# Fitting a helical minibinder to a bacterial Nudix protein

How can a small helical protein hold on to a surface where oily and charged groups lie side by side? That was the problem posed by our target, a bacterial MutT/nudix family protein. The site consisted mostly of strands and loops, with tryptophans, prolines and leucines among arginines and acidic residues. Covering a nonpolar group releases water favorably, but covering a charge is costly unless it finds a partner.

The target sequence: MPAGPAPGRVGVGVGVLVVHQGLVLLGRRLGAHGAGSWAAPGGALAFGEGLEACAARELHEETGLEARHYELGPYTSDVHAEAGRHDLTVFVVARGIVGTPARREPDRCEGWAWFPWDRWPQPLFAPLASLRAIGWRPGGA

The starting minibinder, 92 residues long: MSGELRSKEEILREMRELAKEMEEAVEDAEKFTRAFLRFFSALIELNSKSFEEYFEKQMKAMDKYFELEEKVKKMSPEERKKLVEEAKKIAE

Computed backbone of the complex, before any changes:
Amino acid sequence: MPAGPAPGRVGVGVGVLVVHQGLVLLGRRLGAHGAGSWAAPGGALAFGEGLEACAARELHEETGLEARHYELGPYTSDVHAEAGRHDLTVFVVARGIVGTPARREPDRCEGWAWFPWDRWPQPLFAPLASLRAIGWRPGGA
Amino acid sequence: MSGELRSKEEILREMRELAKEMEEAVEDAEKFTRAFLRFFSALIELNSKSFEEYFEKQMKAMDKYFELEEKVKKMSPEERKKLVEEAKKIAE
């Protein structure tokens, strides 16, 4: 009998869309899944954590940046049968970037770079690819 | 699956459009700065020989975006007009 996917739990994560002057912050992933693909900063939602608090925490942990404003964006649901994963990703828009030398973390997550909203690098991490496919964009991007 | 650079014609067209946006925004520091940073990003792409080189340059330019933003936001309209003329020449 071929093994079907084990009953699993849907993971819940936050992707942080740092929007600055029409640009978005993306980095190329290292590590467990999606290595080599491009994603926004983000990570798993902790138990009891609010979505915007998660966005702020992940942004700071991964980039050293802070933002003055957070607002909820869309969400995506992504199934990766080969990896046995199903993730719900809530995107949170972050604006009003605060930070100077701390934003220089080029060797974390292989590095971070600004891209115009309409010129994202390839390949995209699945949640980000899904976000692009729905055609949504934040105001002022 | 790697990314791909736009043709030089496509990039130059966008840069000319952005230079026009900059010109129209010389009195609006926020709009001007936004258009300029997009112009700067396109210029990096124009001067790249491959997508990987473009990406490496964008990573290395991370701090430059903040430096340029601060500098350009503080420009007078007259200084912005000079920057527009330079942008137009580059985008020819």

All structures here were predicted, and all changes in binding were computed from them rather than measured. A script chose the replacements, and each mutant was made from and compared with the best design up to that point, which we will call the template.

## 1. Arg34 to Gln, Ser41 to Ala, Glu52 to Lys and Met59 to Leu

We begin with Arg34 to Gln and Ser41 to Ala in the binder's second helix, together with Glu52 to Lys and Met59 to Leu in its third. The predicted effect was negative. The set removed a charge, reversed another, deleted a hydroxyl and reshaped a nonpolar side chain. Neither design could be placed reliably on the target, so contacts offered no explanation. The starting design remained the template.

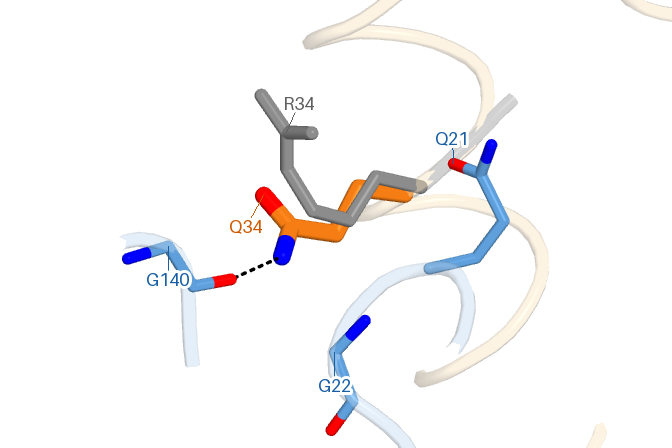
Binder Arg34 to Gln, with the old side chain in gray, the new one in orange, and target Gln21, Gly22 and Gly140 in blue. Dashes in these pictures mark polar contacts in a single prediction; only those that persist from model to model count as bonds in the text.

## 2. Met62 to Leu

Changing Met62 to Leu, in the binder's third helix, was disfavored by the calculation. Leucine is nonpolar like methionine, but shorter and branched. With the binding position uncertain for both designs, the loss could not be traced to any interaction, and the mutant was dropped.

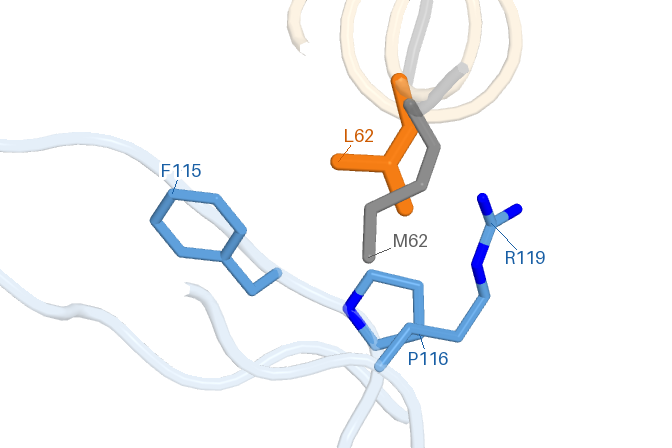
Binder Met62 to Leu near target Phe115, Pro116 and Arg119, with the old binder laid onto the new pose.

## 3. Tyr54 to His

The mutant carrying Tyr54 to His, also in the third helix, was predicted to bind worse. A large aromatic ring became a smaller, more polar one, but again there was no dependable interface to interpret. The tyrosine stayed.

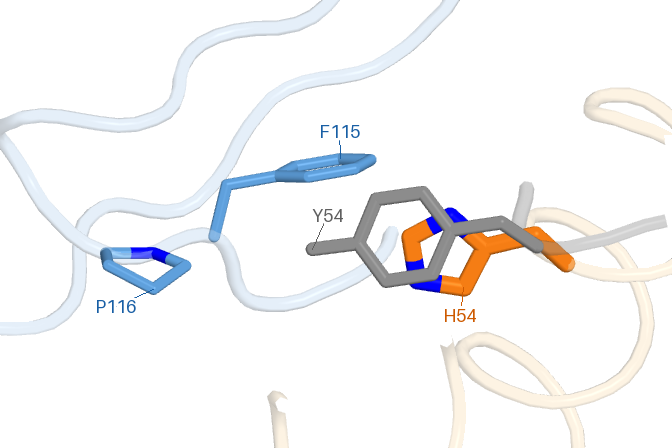
Binder Tyr54 to His beside target Phe115 and Pro116.

## 4. Phe66 to Ile

Farther along that helix, Phe66 to Ile was predicted to be advantageous. The binder now took up a well-defined position, with Ile66 just grazing the target's loop residues Gly99 and Pro101. So light a contact suggested that the benefit came from removing a bulky ring that had kept the helix from settling. This mutant became the template.

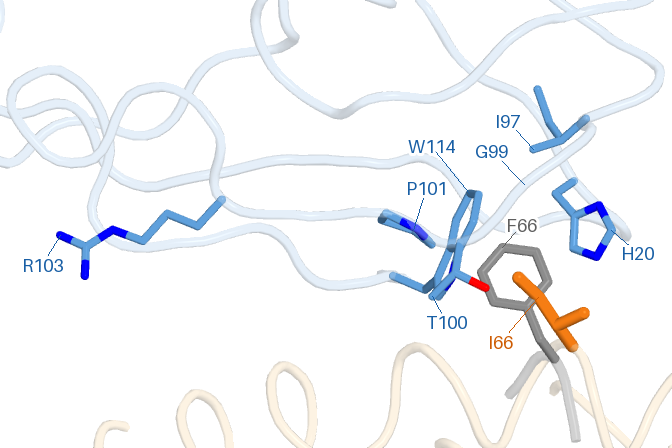
Binder Phe66 to Ile among target residues including Gly99, Thr100, Pro101 and Trp114.

## 5. Gly3 to Tyr, Ser41 to Tyr, Glu45 to Gln and Tyr54 to Ala

This mutant combined Gly3 to Tyr in the binder's opening loop, Ser41 to Tyr and Glu45 to Gln in the second helix, and Tyr54 to Ala in the third. It was predicted to bind far more weakly.

In the template, Gly3 and Ser41 had brushed target Gln122 and Pro116 respectively, Glu45 had formed a salt bridge with target Arg119, and Tyr54 had rested on target Phe115. The mutant had no reliable placement and was discarded. Crowding by the new rings, the missing charge and the lost aromatic packing were all plausible causes, but none was isolated.

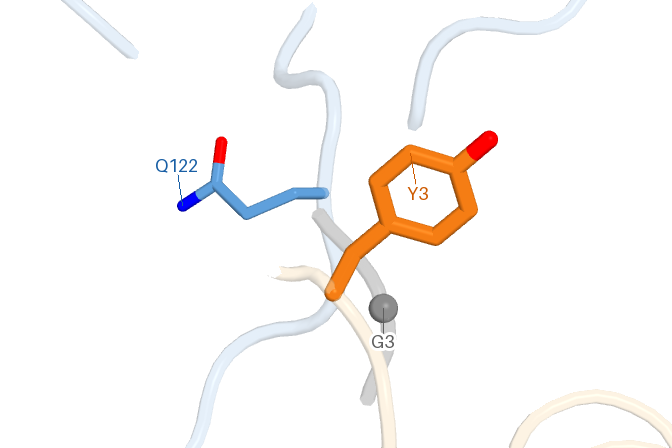
Binder Gly3 to Tyr near target Gln122, with the mutant laid onto the template's pose.

## 6. Ala19 to Val

In the first helix, Ala19 to Val was predicted to be tolerated. Neither side chain made lasting contact with the target. Elsewhere, binder Glu45 lost its salt bridge to target Arg119, binder Phe55 left target Phe115, and binder Glu52 approached the like charge of target Glu110. These shifts brought no clear net change, and the template was kept.

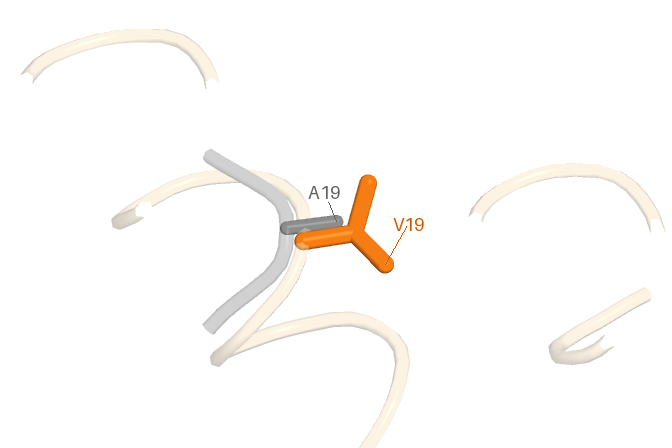
Binder Ala19 to Val, with no target residue close enough to be drawn.

## 7. Met62 to Leu

Met62 to Leu came up again, now alongside Ile66, and the predicted effect was neutral. Methionine had lain against target Leu25, Pro101, Trp112, Ala113 and Trp114, and leucine kept all of this nonpolar patch except Leu25. Binder Arg38 gained packing against target Pro116, while binder Tyr54 and Phe55 lost theirs against target Phe115 and Ala113 respectively. The mutant was not adopted, but it showed that a replacement disfavored in one background could be harmless in another.

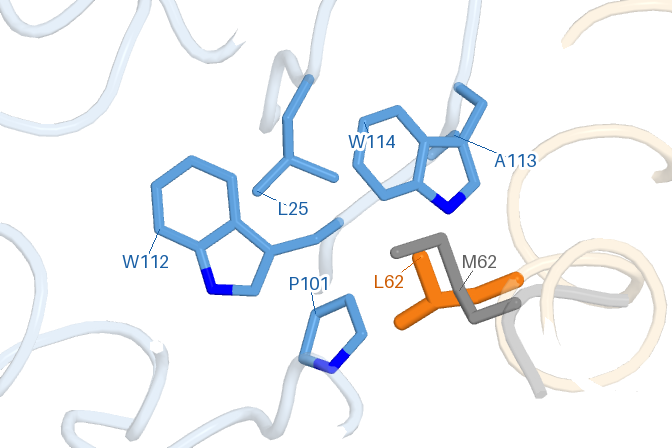
Binder Met62 to Leu with target Leu25, Pro101, Trp112, Ala113 and Trp114.

## 8. Met62 to Thr

With Met62 to Thr, the design was predicted to bind about as well as the template. The small, polar threonine reached only Pro101 and Trp114 of the same target patch. However, binder Asp63 gained a hydrogen bond and packing with target Thr100, and binder Arg38 met target Pro116, which may have compensated. The template was unchanged.

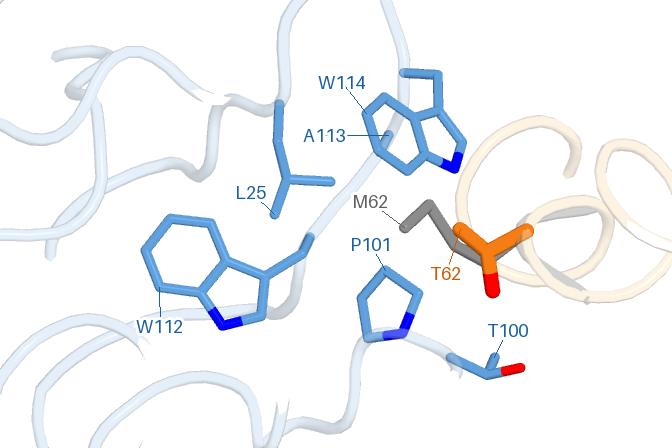
Binder Met62 to Thr with target residues including Thr100, Pro101, Trp112 and Trp114.

## 9. Gln58 to Arg

Gln58 to Arg, in the third helix, was predicted to be severely damaging. Glutamine had only skimmed target Ala113 and Trp114, and with arginine the binder lost its defined position. A long, charged side chain was probably hard to accommodate against this nonpolar strand, where it would have to shed water. The mutant was rejected.

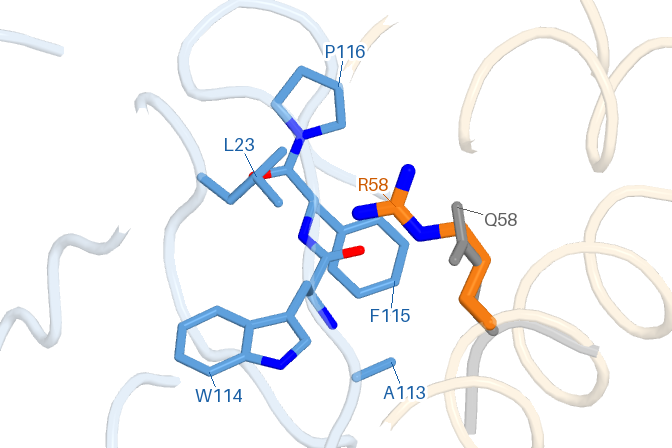
Binder Gln58 to Arg near target Ala113, Trp114 and Phe115, with the mutant laid onto the template's pose.

## 10. Glu52 to Asp

The calculation disfavored Glu52 to Asp, near the start of the third helix. Glutamate had made a salt bridge with target Arg28, whereas the mutant's placement was uncertain. Aspartate carries the same charge on a chain one methylene shorter, so reach may have mattered here. Glu52 was retained.

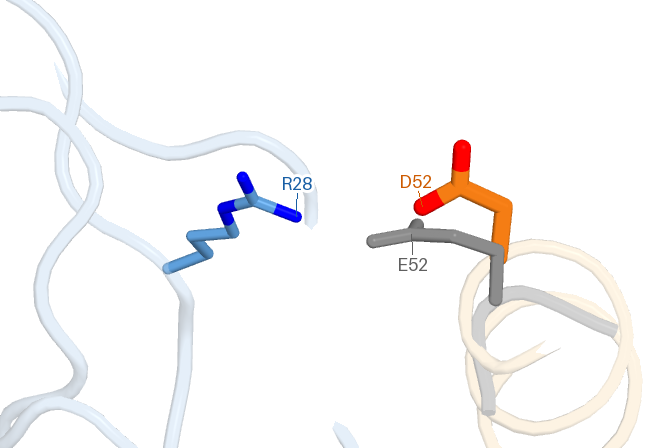
Binder Glu52 to Asp beside target Arg28.

## 11. Ile11 to Val, Gln58 to Met, Met62 to Leu and Glu69 to Asp

Here Ile11 to Val in the first helix came with Gln58 to Met, Met62 to Leu and Glu69 to Asp in the third. The mutant was predicted to bind more tightly.

Position 11 had no stable target contact before or after. Met58 packed against target Phe115, where glutamine had merely skimmed the neighboring residues. Leu62 covered target Pro101 and Trp112, less than methionine had. Asp69 preserved the hydrogen bond to target His20 but gave up glutamate's contacts with Gln21. Elsewhere, binder Leu37, Arg38 and Phe51 gained packing against target Leu23, Pro116 and Gln122 respectively, while binder Tyr54 left target Phe115 and binder Phe55 left target Ala113.

A flexible, nonpolar methionine against an aromatic ring was an attractive explanation, but Met58 was never tested alone. All four replacements entered the template.

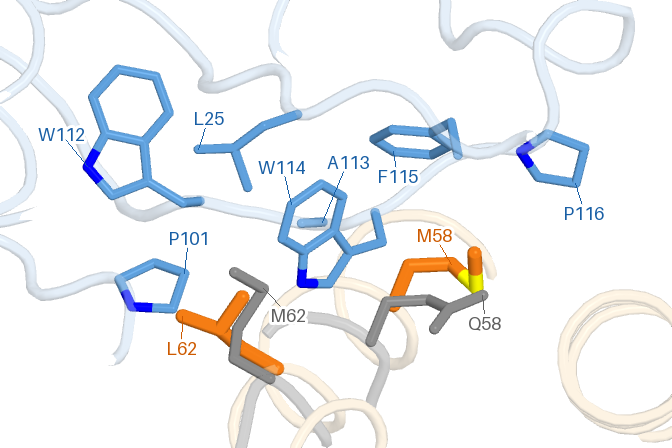
Binder Met62 to Leu and Gln58 to Met with target residues including Pro101, Trp112, Trp114 and Phe115.

## 12. Glu4 to Asp

Glu4 to Asp, in the opening loop, left predicted binding essentially unchanged. Glutamate had made glancing contact with target Arg119, and the shorter aspartate found no regular partner. Binder Glu45 also lost its salt bridge to Arg119, and binder Phe51 and Ile66 came away from target Gln122 and Thr100, suggesting that these contacts were dispensable. The template kept Glu4.

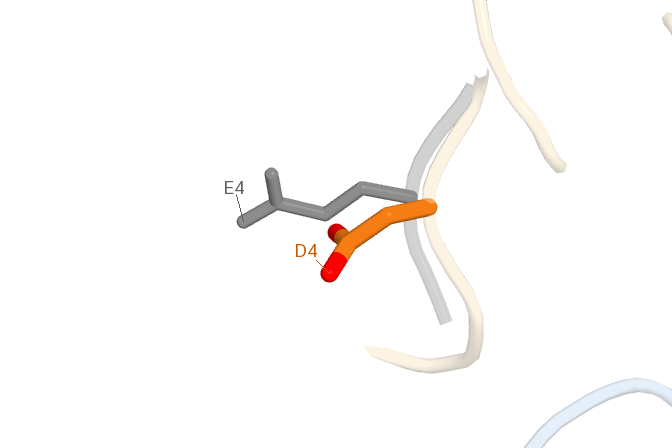
Binder Glu4 to Asp, with the old binder laid onto the new pose and no target residue near enough to be drawn.

## 13. Thr33 to Ala

For Thr33 to Ala, in the second helix, the predicted effect was positive. Both side chains only grazed target Gln21, so the local contact explained little. Binder Glu30, though, gained a hydrogen bond to Gln21, and binder Leu62 a backbone hydrogen bond to target Trp114. Against that, binder Glu52 neared target Glu110, and binder Ile66 left target Thr100. Alanine suits a helix better than the beta-branched threonine and may have let this one seat more comfortably. It was carried forward.

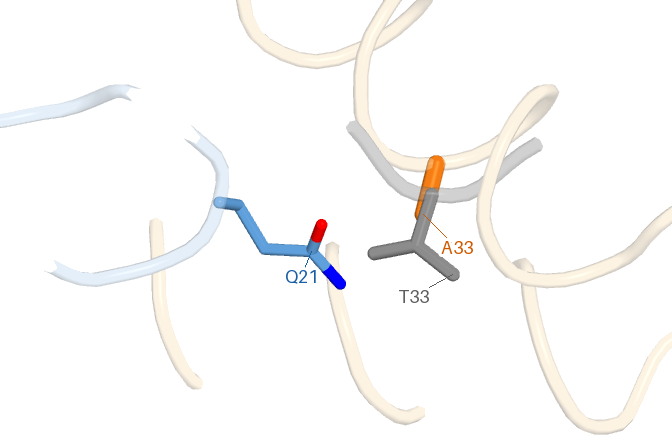
Binder Thr33 to Ala beside target Gln21.

## 14. Leu37 to Pro

One turn along, Leu37 to Pro was strongly disfavored by the calculation. Leucine had nestled against target Gln21 and Leu23, and with proline no trustworthy complex emerged. Proline lacks the amide hydrogen that a helix needs, so it probably distorted the backbone as well as removing that packing. Leu37 stayed.

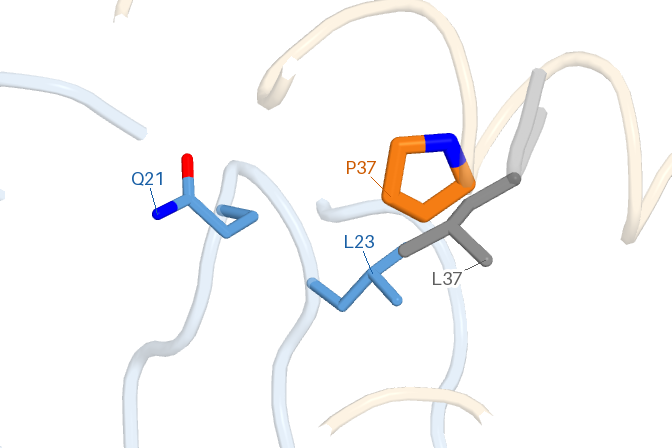
Binder Leu37 to Pro with target Gln21 and Leu23.

## 15. Arg34 to Thr

The mutant with Arg34 to Thr, in the same helix, was predicted to bind much worse. Arginine had lain along target Gln21 and donated a hydrogen bond to the backbone of target Ala141. The binder now sat differently, with Thr34 against target Phe115 and hydrogen-bonded to target Arg119. Arginine's long reach may have helped to set the earlier orientation, and the template kept it.

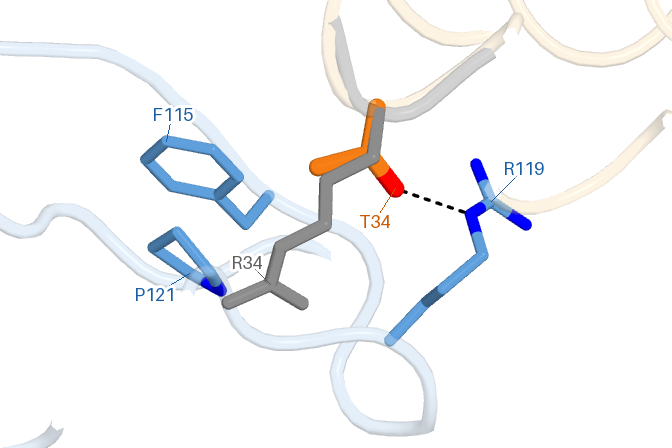
Binder Arg34 to Thr near target Phe115, Arg119 and Pro121, with the old binder laid onto the new pose.

## 16. Phe51 to Ile

With Phe51 to Ile, early in the third helix, the design was predicted to bind far more tightly. Phenylalanine had leaned on target Gln122, yet isoleucine made no persistent target contact. Meanwhile, binder Ser2 gained a backbone-to-backbone hydrogen bond with target Trp120. Removing the ring may have made room for the opening loop to approach, although the contacts hardly accounted for so large a gain. The replacement was adopted.

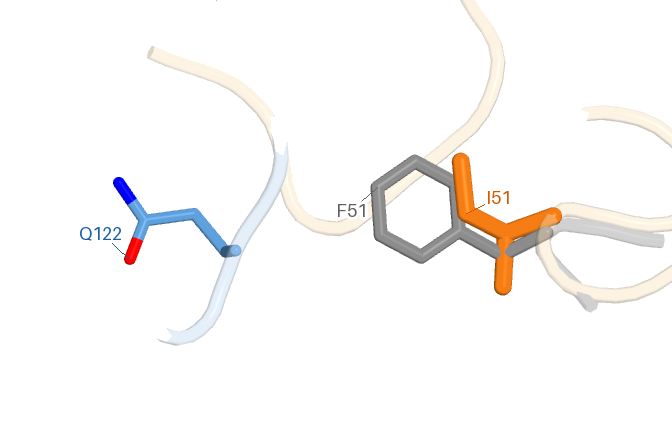
Binder Phe51 to Ile beside target Gln122.

## The resulting design and the target's preferences

Mutant 16 was the best design overall, with a confidently modelled interface and far better predicted binding than the start. It carried Ile11 to Val, Thr33 to Ala, Phe51 to Ile, Gln58 to Met, Met62 to Leu, Phe66 to Ile and Glu69 to Asp.

Its sequence: MSGELRSKEEVLREMRELAKEMEEAVEDAEKFARAFLRFFSALIELNSKSIEEYFEKMMKALDKYIELDEKVKKMSPEERKKLVEEAKKIAE

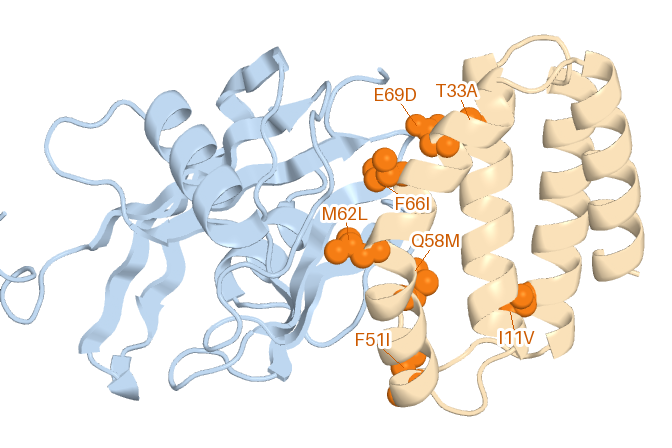
The whole final complex, with the target in pale blue, the binder in pale orange, and side chains that differ from the start as orange spheres.

So what did this target want? The predictions favored a largely nonpolar face on the binder's third helix. Binder Phe55 and Met58 covered target Phe115, binder Phe55 and Met59 met target Trp38, and binder Leu62, Tyr65 and Ile66 gathered around target Trp114. From the second helix, Leu37 added packing against target Leu23. Position 62 was forgiving once Ile66 was present.

Around that face, the favored design had polar groups able to reach their partners. Binder Glu52 paired with target Arg28, binder Arg38 and Glu45 with target Asp118 and Arg119, and binder Glu30, Arg34 and Asp69 surrounded target Gln21. The backbone of binder Ser2 bonded to that of target Trp120 and Gln122.

The calculations argued against arginine at binder position 58, proline at 37, and the shorter threonine at 34 or aspartate at 52. Yet larger was not always better: they preferred alanine to threonine at 33, and isoleucine to phenylalanine at both 51 and 66, where less bulk may have let the rest of the interface close.